A loop tyrosine, set just beyond an arginine-bearing helix, was the landmark of the binding site on the target, the toxin component of a Streptomyces Fic family toxin-antitoxin system. Every structure here, and every gain, loss or tie, was estimated by computation rather than measured.

Target sequence, possibly one domain of the protein: MFLQIDVPWLLRIAHAELPGDPEVVDWGPLEAARSRHCYQVMDTPVYDQPHHRAAALLQTLIRLPALEHSNEIFAAAVAAAYLHASGLRVSVSTKEVGDLLEQVAAGQLDFRQTAAVMLEWTL

Starting minibinder, 80 residues: SKLEELKKKLEEILESKDYSNRDEILDFFDKYPDFLSSFRSALDSKGGPYDPNSKEDVSKFRDELLFFLSLVKDYIDLNS

Helix 3 of the binder lay along the target loop holding that tyrosine, Y39, while helix 4 crossed target R36 and reached F111 and R112. Each round made substitutions in the template, meaning the best design up to that point, and was compared with it.

Round 1 tested F35M+D74V. Binder F35 had rested on target V41 with a backbone hydrogen bond to Y39, while binder D74 had formed a salt bridge with target R36, hydrogen-bonded to Y47 and touched F111. The pair was predicted to hurt binding badly. The variant could not be placed reliably. Losing the aspartate's polar partners was a plausible cause, though the two substitutions were not separated.

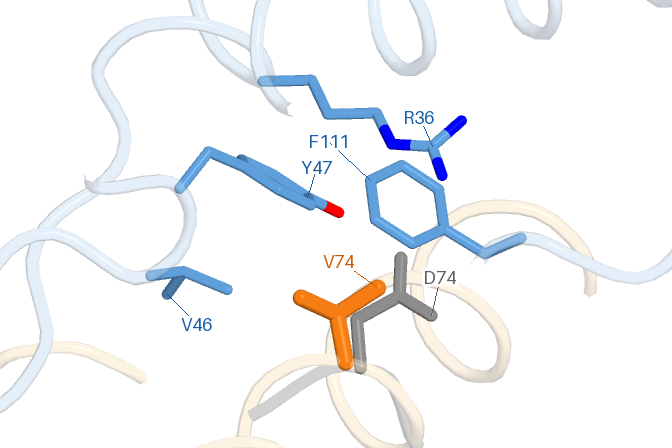
D74V laid onto the template's pose, with the old side chain gray, the new one orange, and target R36, V46, Y47 and F111 blue. Here and below, any dashes link polar atoms that lie close in one sampled model; the description keeps to bonds found in a majority of the models.

Round 2 tested D63F+F67Y on helix 4, where D63 had touched target L64 and F67 had lain against target A32 and R36. The binder showed a loss in predicted affinity relative to the template. No dependable model of the complex emerged, but both side chains grew and may have crowded the target surface.

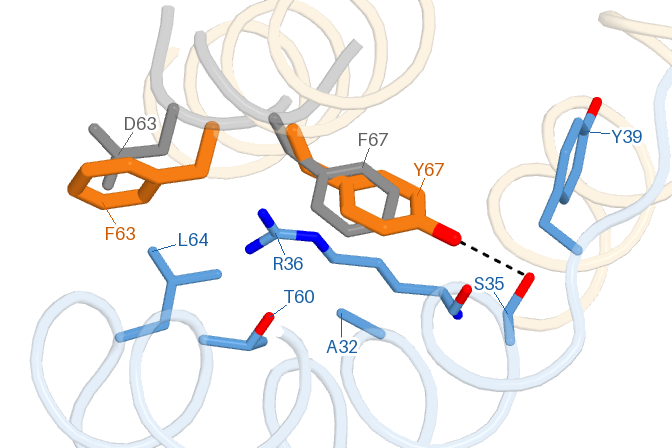
D63F+F67Y near target A32, S35, R36, Y39 and L64.

Round 3 tested D63S+L71V. Binder D63 had touched target L64, and binder L71 had sat among target R36, Y39 and Y47. The pair yielded a much tighter predicted binder, which became the template. The new serine met target G28, and the valine kept target R36 and Y39. Hydrogen bonds appeared from binder S38 to the target Q40 backbone and from binder S59 to target D26, and binder F39 settled on target Y39. Smaller side chains probably let both helices seat better, although neither substitution could be credited alone.

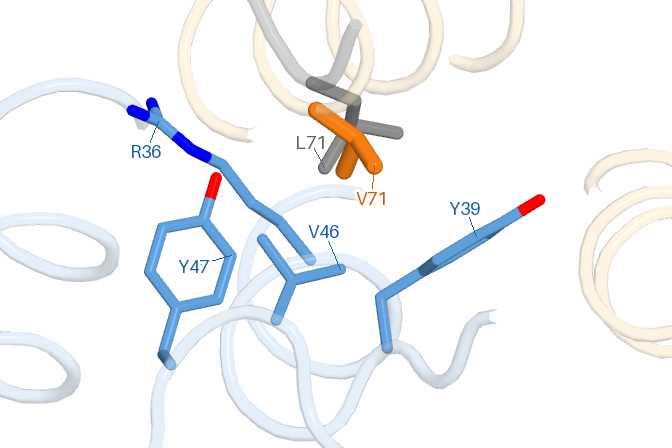
L71V among target R36, Y39, V46 and Y47.

Round 4 tested F35R+D77L. Binder F35 had contacted target Y39 and V41, and binder D77 had held target R112 through a salt bridge and a backbone hydrogen bond. The modelled interaction lost a great deal of strength against the template. The arginine lay on target V41 and M42 without the bond to Y39, and the leucine stayed on target R112 without the salt bridge. Helix 4 also let go of target D26, G28 and L64, suggesting that the binder had shifted.

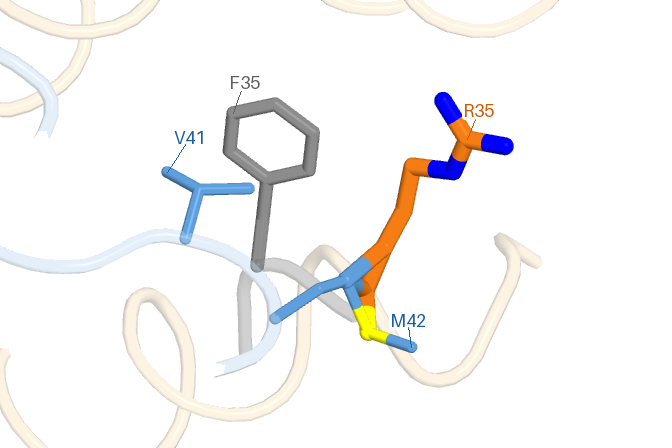
F35R beside target V41 and M42, with the template laid onto the new pose.

Round 5 tested F68N+L78F, at binder positions that had leaned on target Y39 and F111 respectively. Grafting the pair onto the template loosened its predicted grip. The new phenylalanine added target V46 and Y47, but the asparagine only grazed target Y39, and binder S38 and F39 lost their hydrogen bonds to that loop. Weaker support around the tyrosine may have outweighed the added packing.

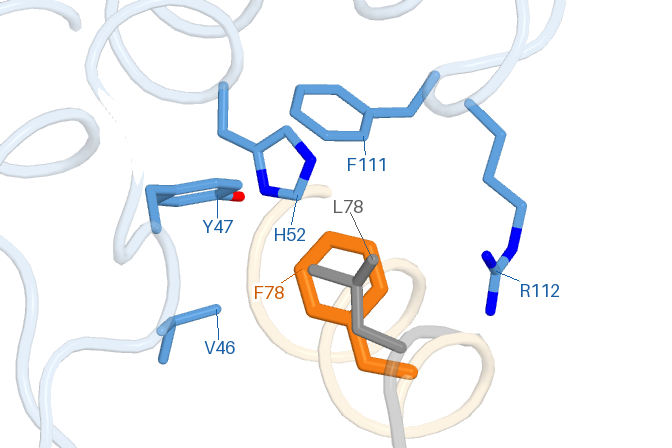
L78F with target V46, Y47, H52, F111 and R112.

Round 6 tested A42E+D74F. Binder A42 had only brushed target S35, whereas binder D74 had engaged target R36, Y47 and F111. The pair made predicted binding far weaker, and the binder's position became uncertain. Phenylalanine, like valine earlier, offered no charge for the arginine and no comparable hydrogen bond for the tyrosine, though the added glutamate could also have contributed.

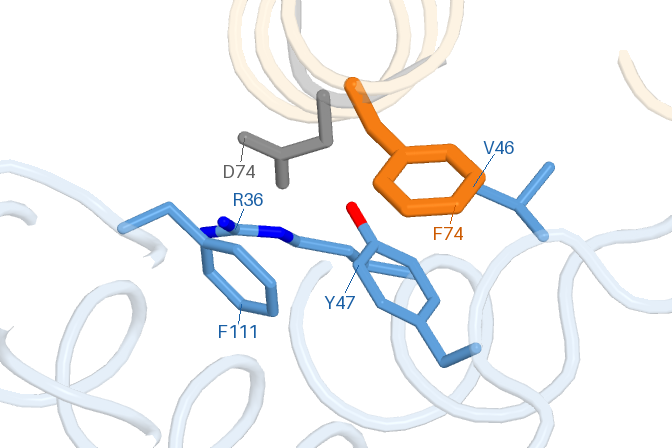
D74F laid onto the template's pose, with target R36, V46, Y47 and F111.

Round 7 tested F67A alone, replacing a binder ring that had spread across target A32, S35, R36 and Y39. It was predicted to help binding and was carried into the template. The alanine touched only target A32, while binder V71 reached target V46 and binder E64 gained a hydrogen bond to target S35, despite nearing the like-charged E31. The ring had probably held the binder away from the target helix, so that less side chain gave a better fit.

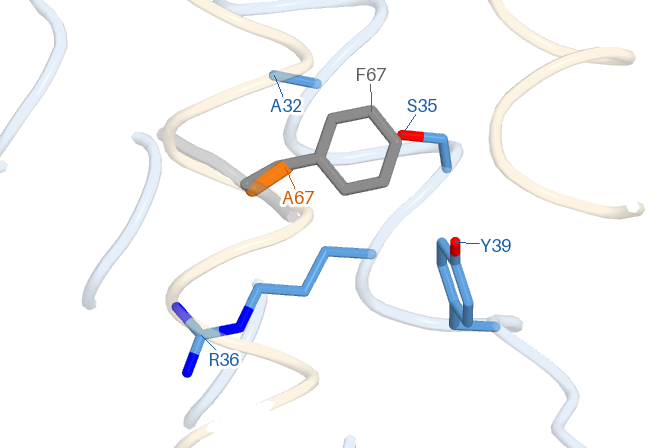
F67A facing target A32, S35, R36 and Y39.

Round 8 tested S38K+F39Y. Both binder residues had lain against target Y39, with S38 hydrogen-bonded to the target Q40 backbone and F39 making a backbone hydrogen bond to the tyrosine. Afterwards the binder showed a large loss in computed affinity. Both bonds vanished, the lysine scarcely reached target Y39 and D43, and the binder's new tyrosine met target Y39 and V41. Binder D34 also left target M42, so helix 3 had probably been displaced, at a cost that a new salt bridge from binder K46 to target E31 did not repay.

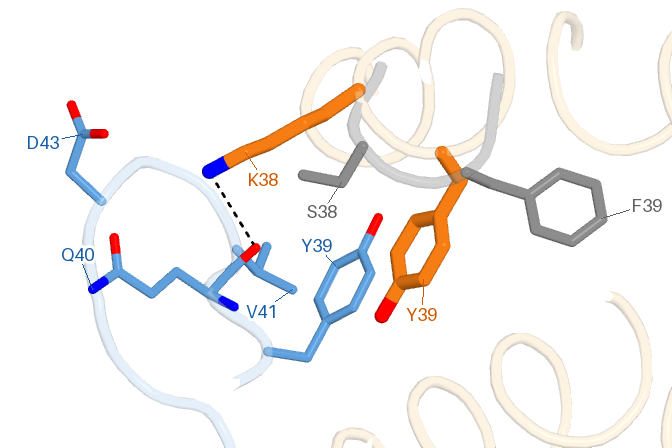
S38K+F39Y near target Y39, Q40, V41 and D43, with the template laid onto the new pose.

Round 9 tested F39R, changing only the binder phenylalanine that had rested on and bonded to target Y39. It yielded a binder predicted to be equivalent to the template, which was retained. The arginine found no lasting partner, and binder V71 slipped off target V46 and Y47. The ring at this position therefore seemed dispensable.

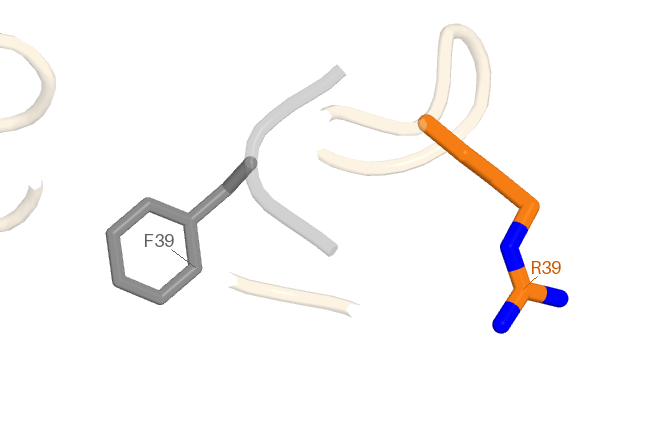
F39R with the template laid onto the new pose and no target residue near enough to draw.

Round 10 tested F35R+E64L. Binder F35 had contacted target Y39 and V41, and binder E64 had hydrogen-bonded to target S35 close to E31. The variant's modelled interaction lost strength. The leucine lay against target E31, and the arginine kept the backbone bond to target Y39 but left V41. Binder D34, S38 and F39 all lost hydrogen bonds to the target loop, which perhaps cost more than relieving the charge repulsion returned.

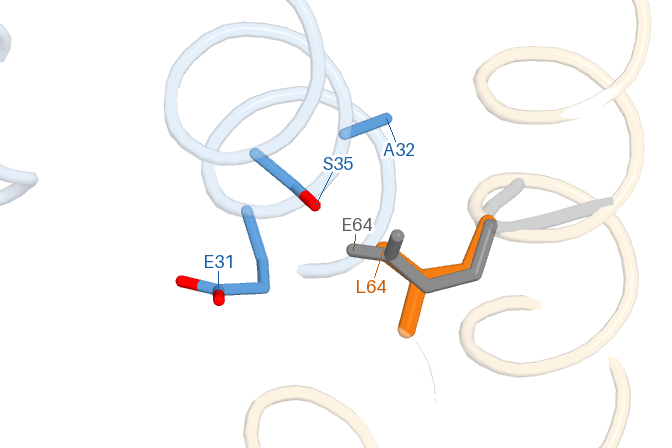
E64L beside target E31, A32 and S35.

Round 11 tested D34P+E64K. Binder D34 had paired backbone to backbone with target M42, and binder E64 had sat by target E31 and S35. Adding these to the template greatly loosened its predicted grip. The proline made no stable contact, the lysine hardly met target E31 despite its opposite charge, and binder S38 lost its bond to target Q40. Proline, with its rigid ring and no amide hydrogen, may have disturbed how helix 3 met the loop.

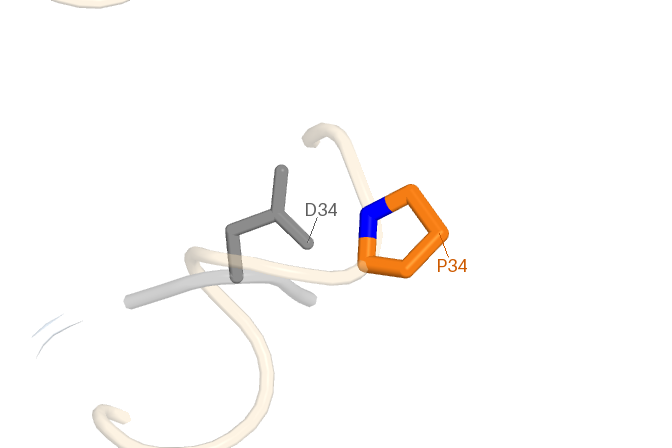
D34P with the template laid onto the new pose and no target residue within drawing range.

Round 12 tested D77S, at the binder aspartate that had formed a salt bridge with target R112. It made predicted binding no different, and the template stood. The serine kept only the backbone hydrogen bond to that arginine. The salt bridge apparently added little, so its loss was unlikely to explain round 4.

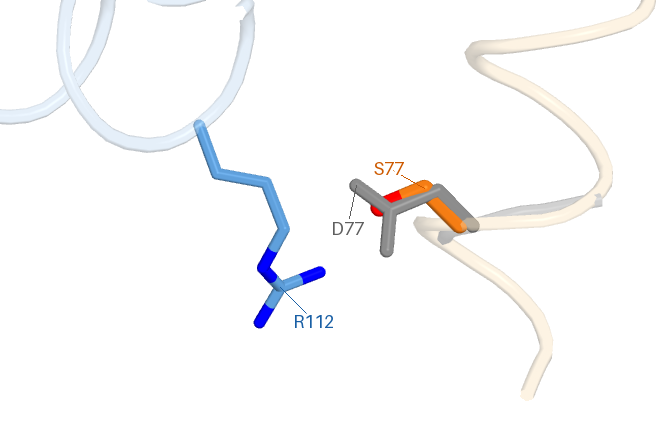
D77S next to target R112.

Round 13 tested A67I+F68V, where the binder's alanine had touched target A32 and its phenylalanine target Y39. In the calculations, the pair hurt binding severely. The isoleucine reached target A32 and R36, but the valine fell almost out of contact with target Y39. Binder E64 lost target S35, and binder V71 lost target R36 and Y47. Renewed bulk at position 67 may have wedged the helices apart, while the missing ring left the tyrosine less covered.

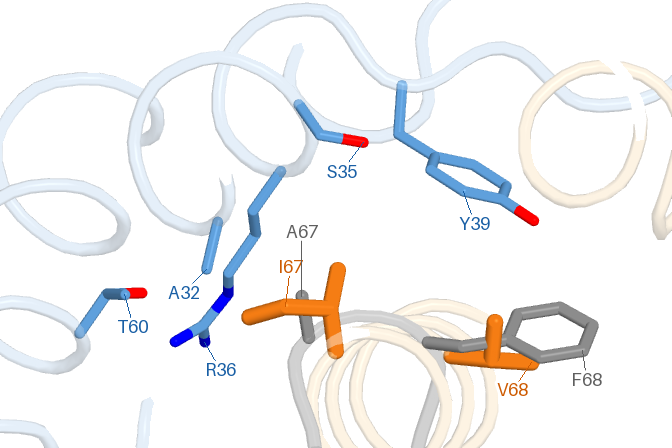
A67I+F68V with target A32, S35, R36 and Y39.

Round 14 tested S38E+E64H. Binder S38 had touched target Y39 and bonded to the Q40 backbone, and binder E64 had bonded to target S35 near E31. The variant showed parity with the template in expected affinity and was not adopted. The glutamate lay along target Y39 and Q40, and the histidine against target E31. Both hydrogen bonds disappeared, as did the one from binder D34 to target M42, so new packing and reduced repulsion may have compensated.

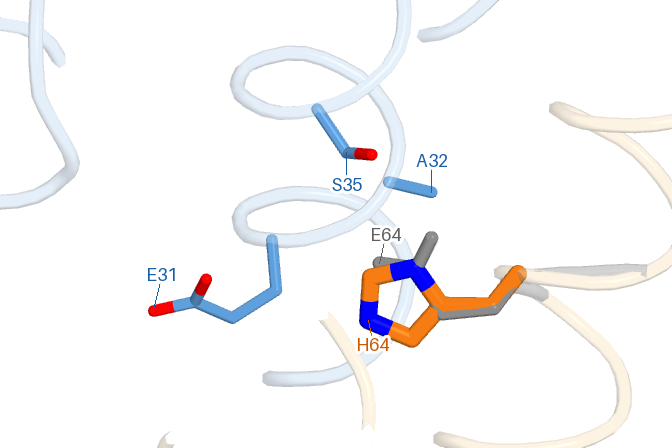
E64H beside target E31, A32 and S35.

Round 15 tested L36S+K60L. Binder L36 had made no consistent contact, and binder K60 had only skimmed target G28. The pair yielded a tighter predicted binder and entered the template. The leucine packed against target E31, the serine came just within reach of target Y39, and binder F35 extended to target M42. The added packing was a plausible source of the gain, but neither substitution was tried alone.

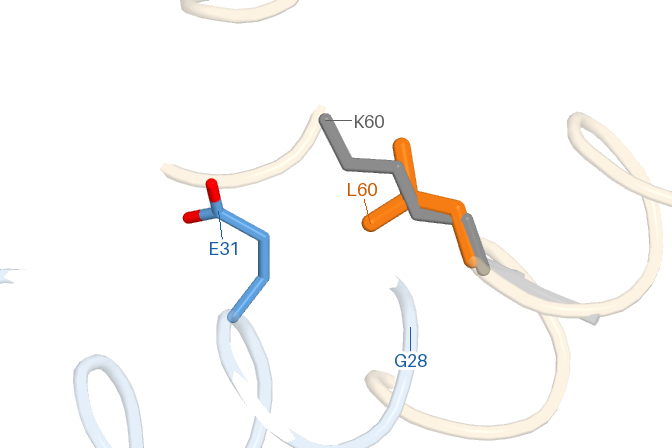
K60L near target G28 and E31.

Round 16 tested S70E+D77S. Binder S70 had rested against target R36, and binder D77 had paired with target R112. The modelled interaction kept the strength of the template, which stayed in place. The glutamate remained on target R36 and formed a salt bridge with target R63, while the new serine nearly lost target R112. Either the changes offset each other or neither mattered much.

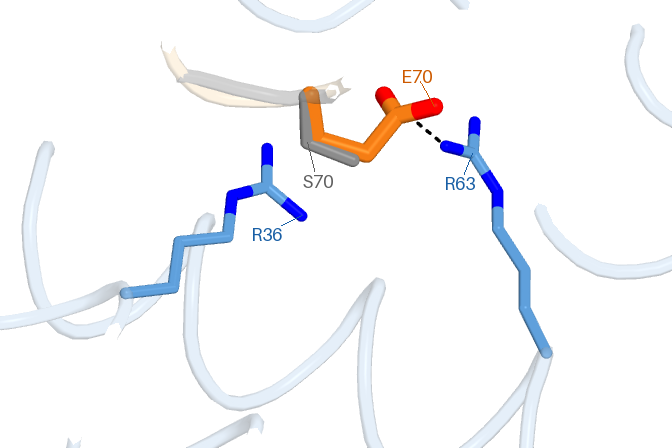
S70E with target R36 and R63.

Round 17 tested F35H+S70D. Binder F35 had covered target V41 and M42 with a backbone bond to Y39, and binder S70 had touched target R36. Grafting on the pair left the predicted grip unchanged, and it was not carried forward. The histidine kept only target V41, the aspartate formed salt bridges with target R36 and R63, and binder L60 came off target E31. The new charge pairing may have balanced the lost contacts.

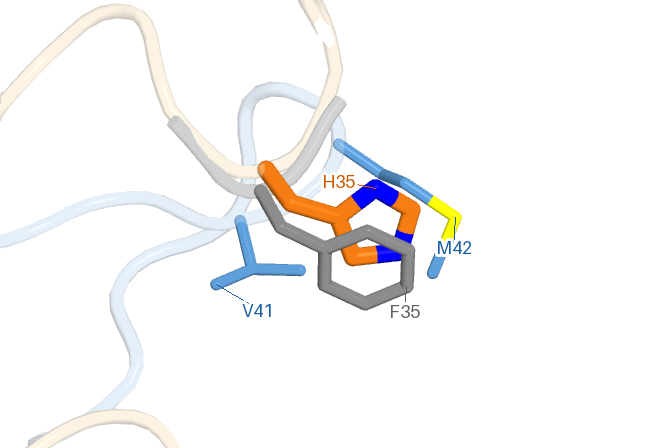
F35H beside target V41 and M42.

The best design overall was the round 15 template, carrying L36S+K60L+D63S+F67A+L71V. It was predicted to bind far better than the starting design, and its interface was modelled with confidence.

Final sequence: SKLEELKKKLEEILESKDYSNRDEILDFFDKYPDFSSSFRSALDSKGGPYDPNSKEDVSLFRSELLAFLSVVKDYIDLNS

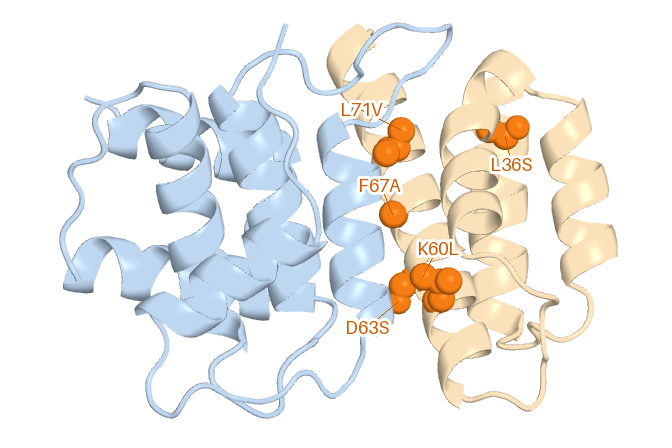
The whole final complex, with the target pale blue, the binder pale orange and side chains that differ from the start as orange spheres.

The predictions favored a binder whose helix 4 presented small side chains to the target. Alanine at binder position 67, opposite target A32, was the only gain traced to a single substitution. Serine at 63 with valine at 71 was favored as a pair, as was leucine at 60, against target E31, with serine at 36. Binder D74 appeared to anchor the helix through target R36 and Y47. Around the target's Y39 loop, the preferred designs kept aromatic rings at binder positions 35 and 68, with histidine tolerated at 35 alongside S70D.

There was more latitude elsewhere on the binder: arginine at 39, serine at 77, S38E+E64H and the pairs placing an acid at 70 were all predicted to be about neutral, so an extra salt bridge was no assurance of a gain. The changes to avoid, each seen only within a pair, were hydrophobic residues at 74, bulk at 63 or 67, loss of the ring at 68, arginine at 35, proline at 34 and S38K+F39Y.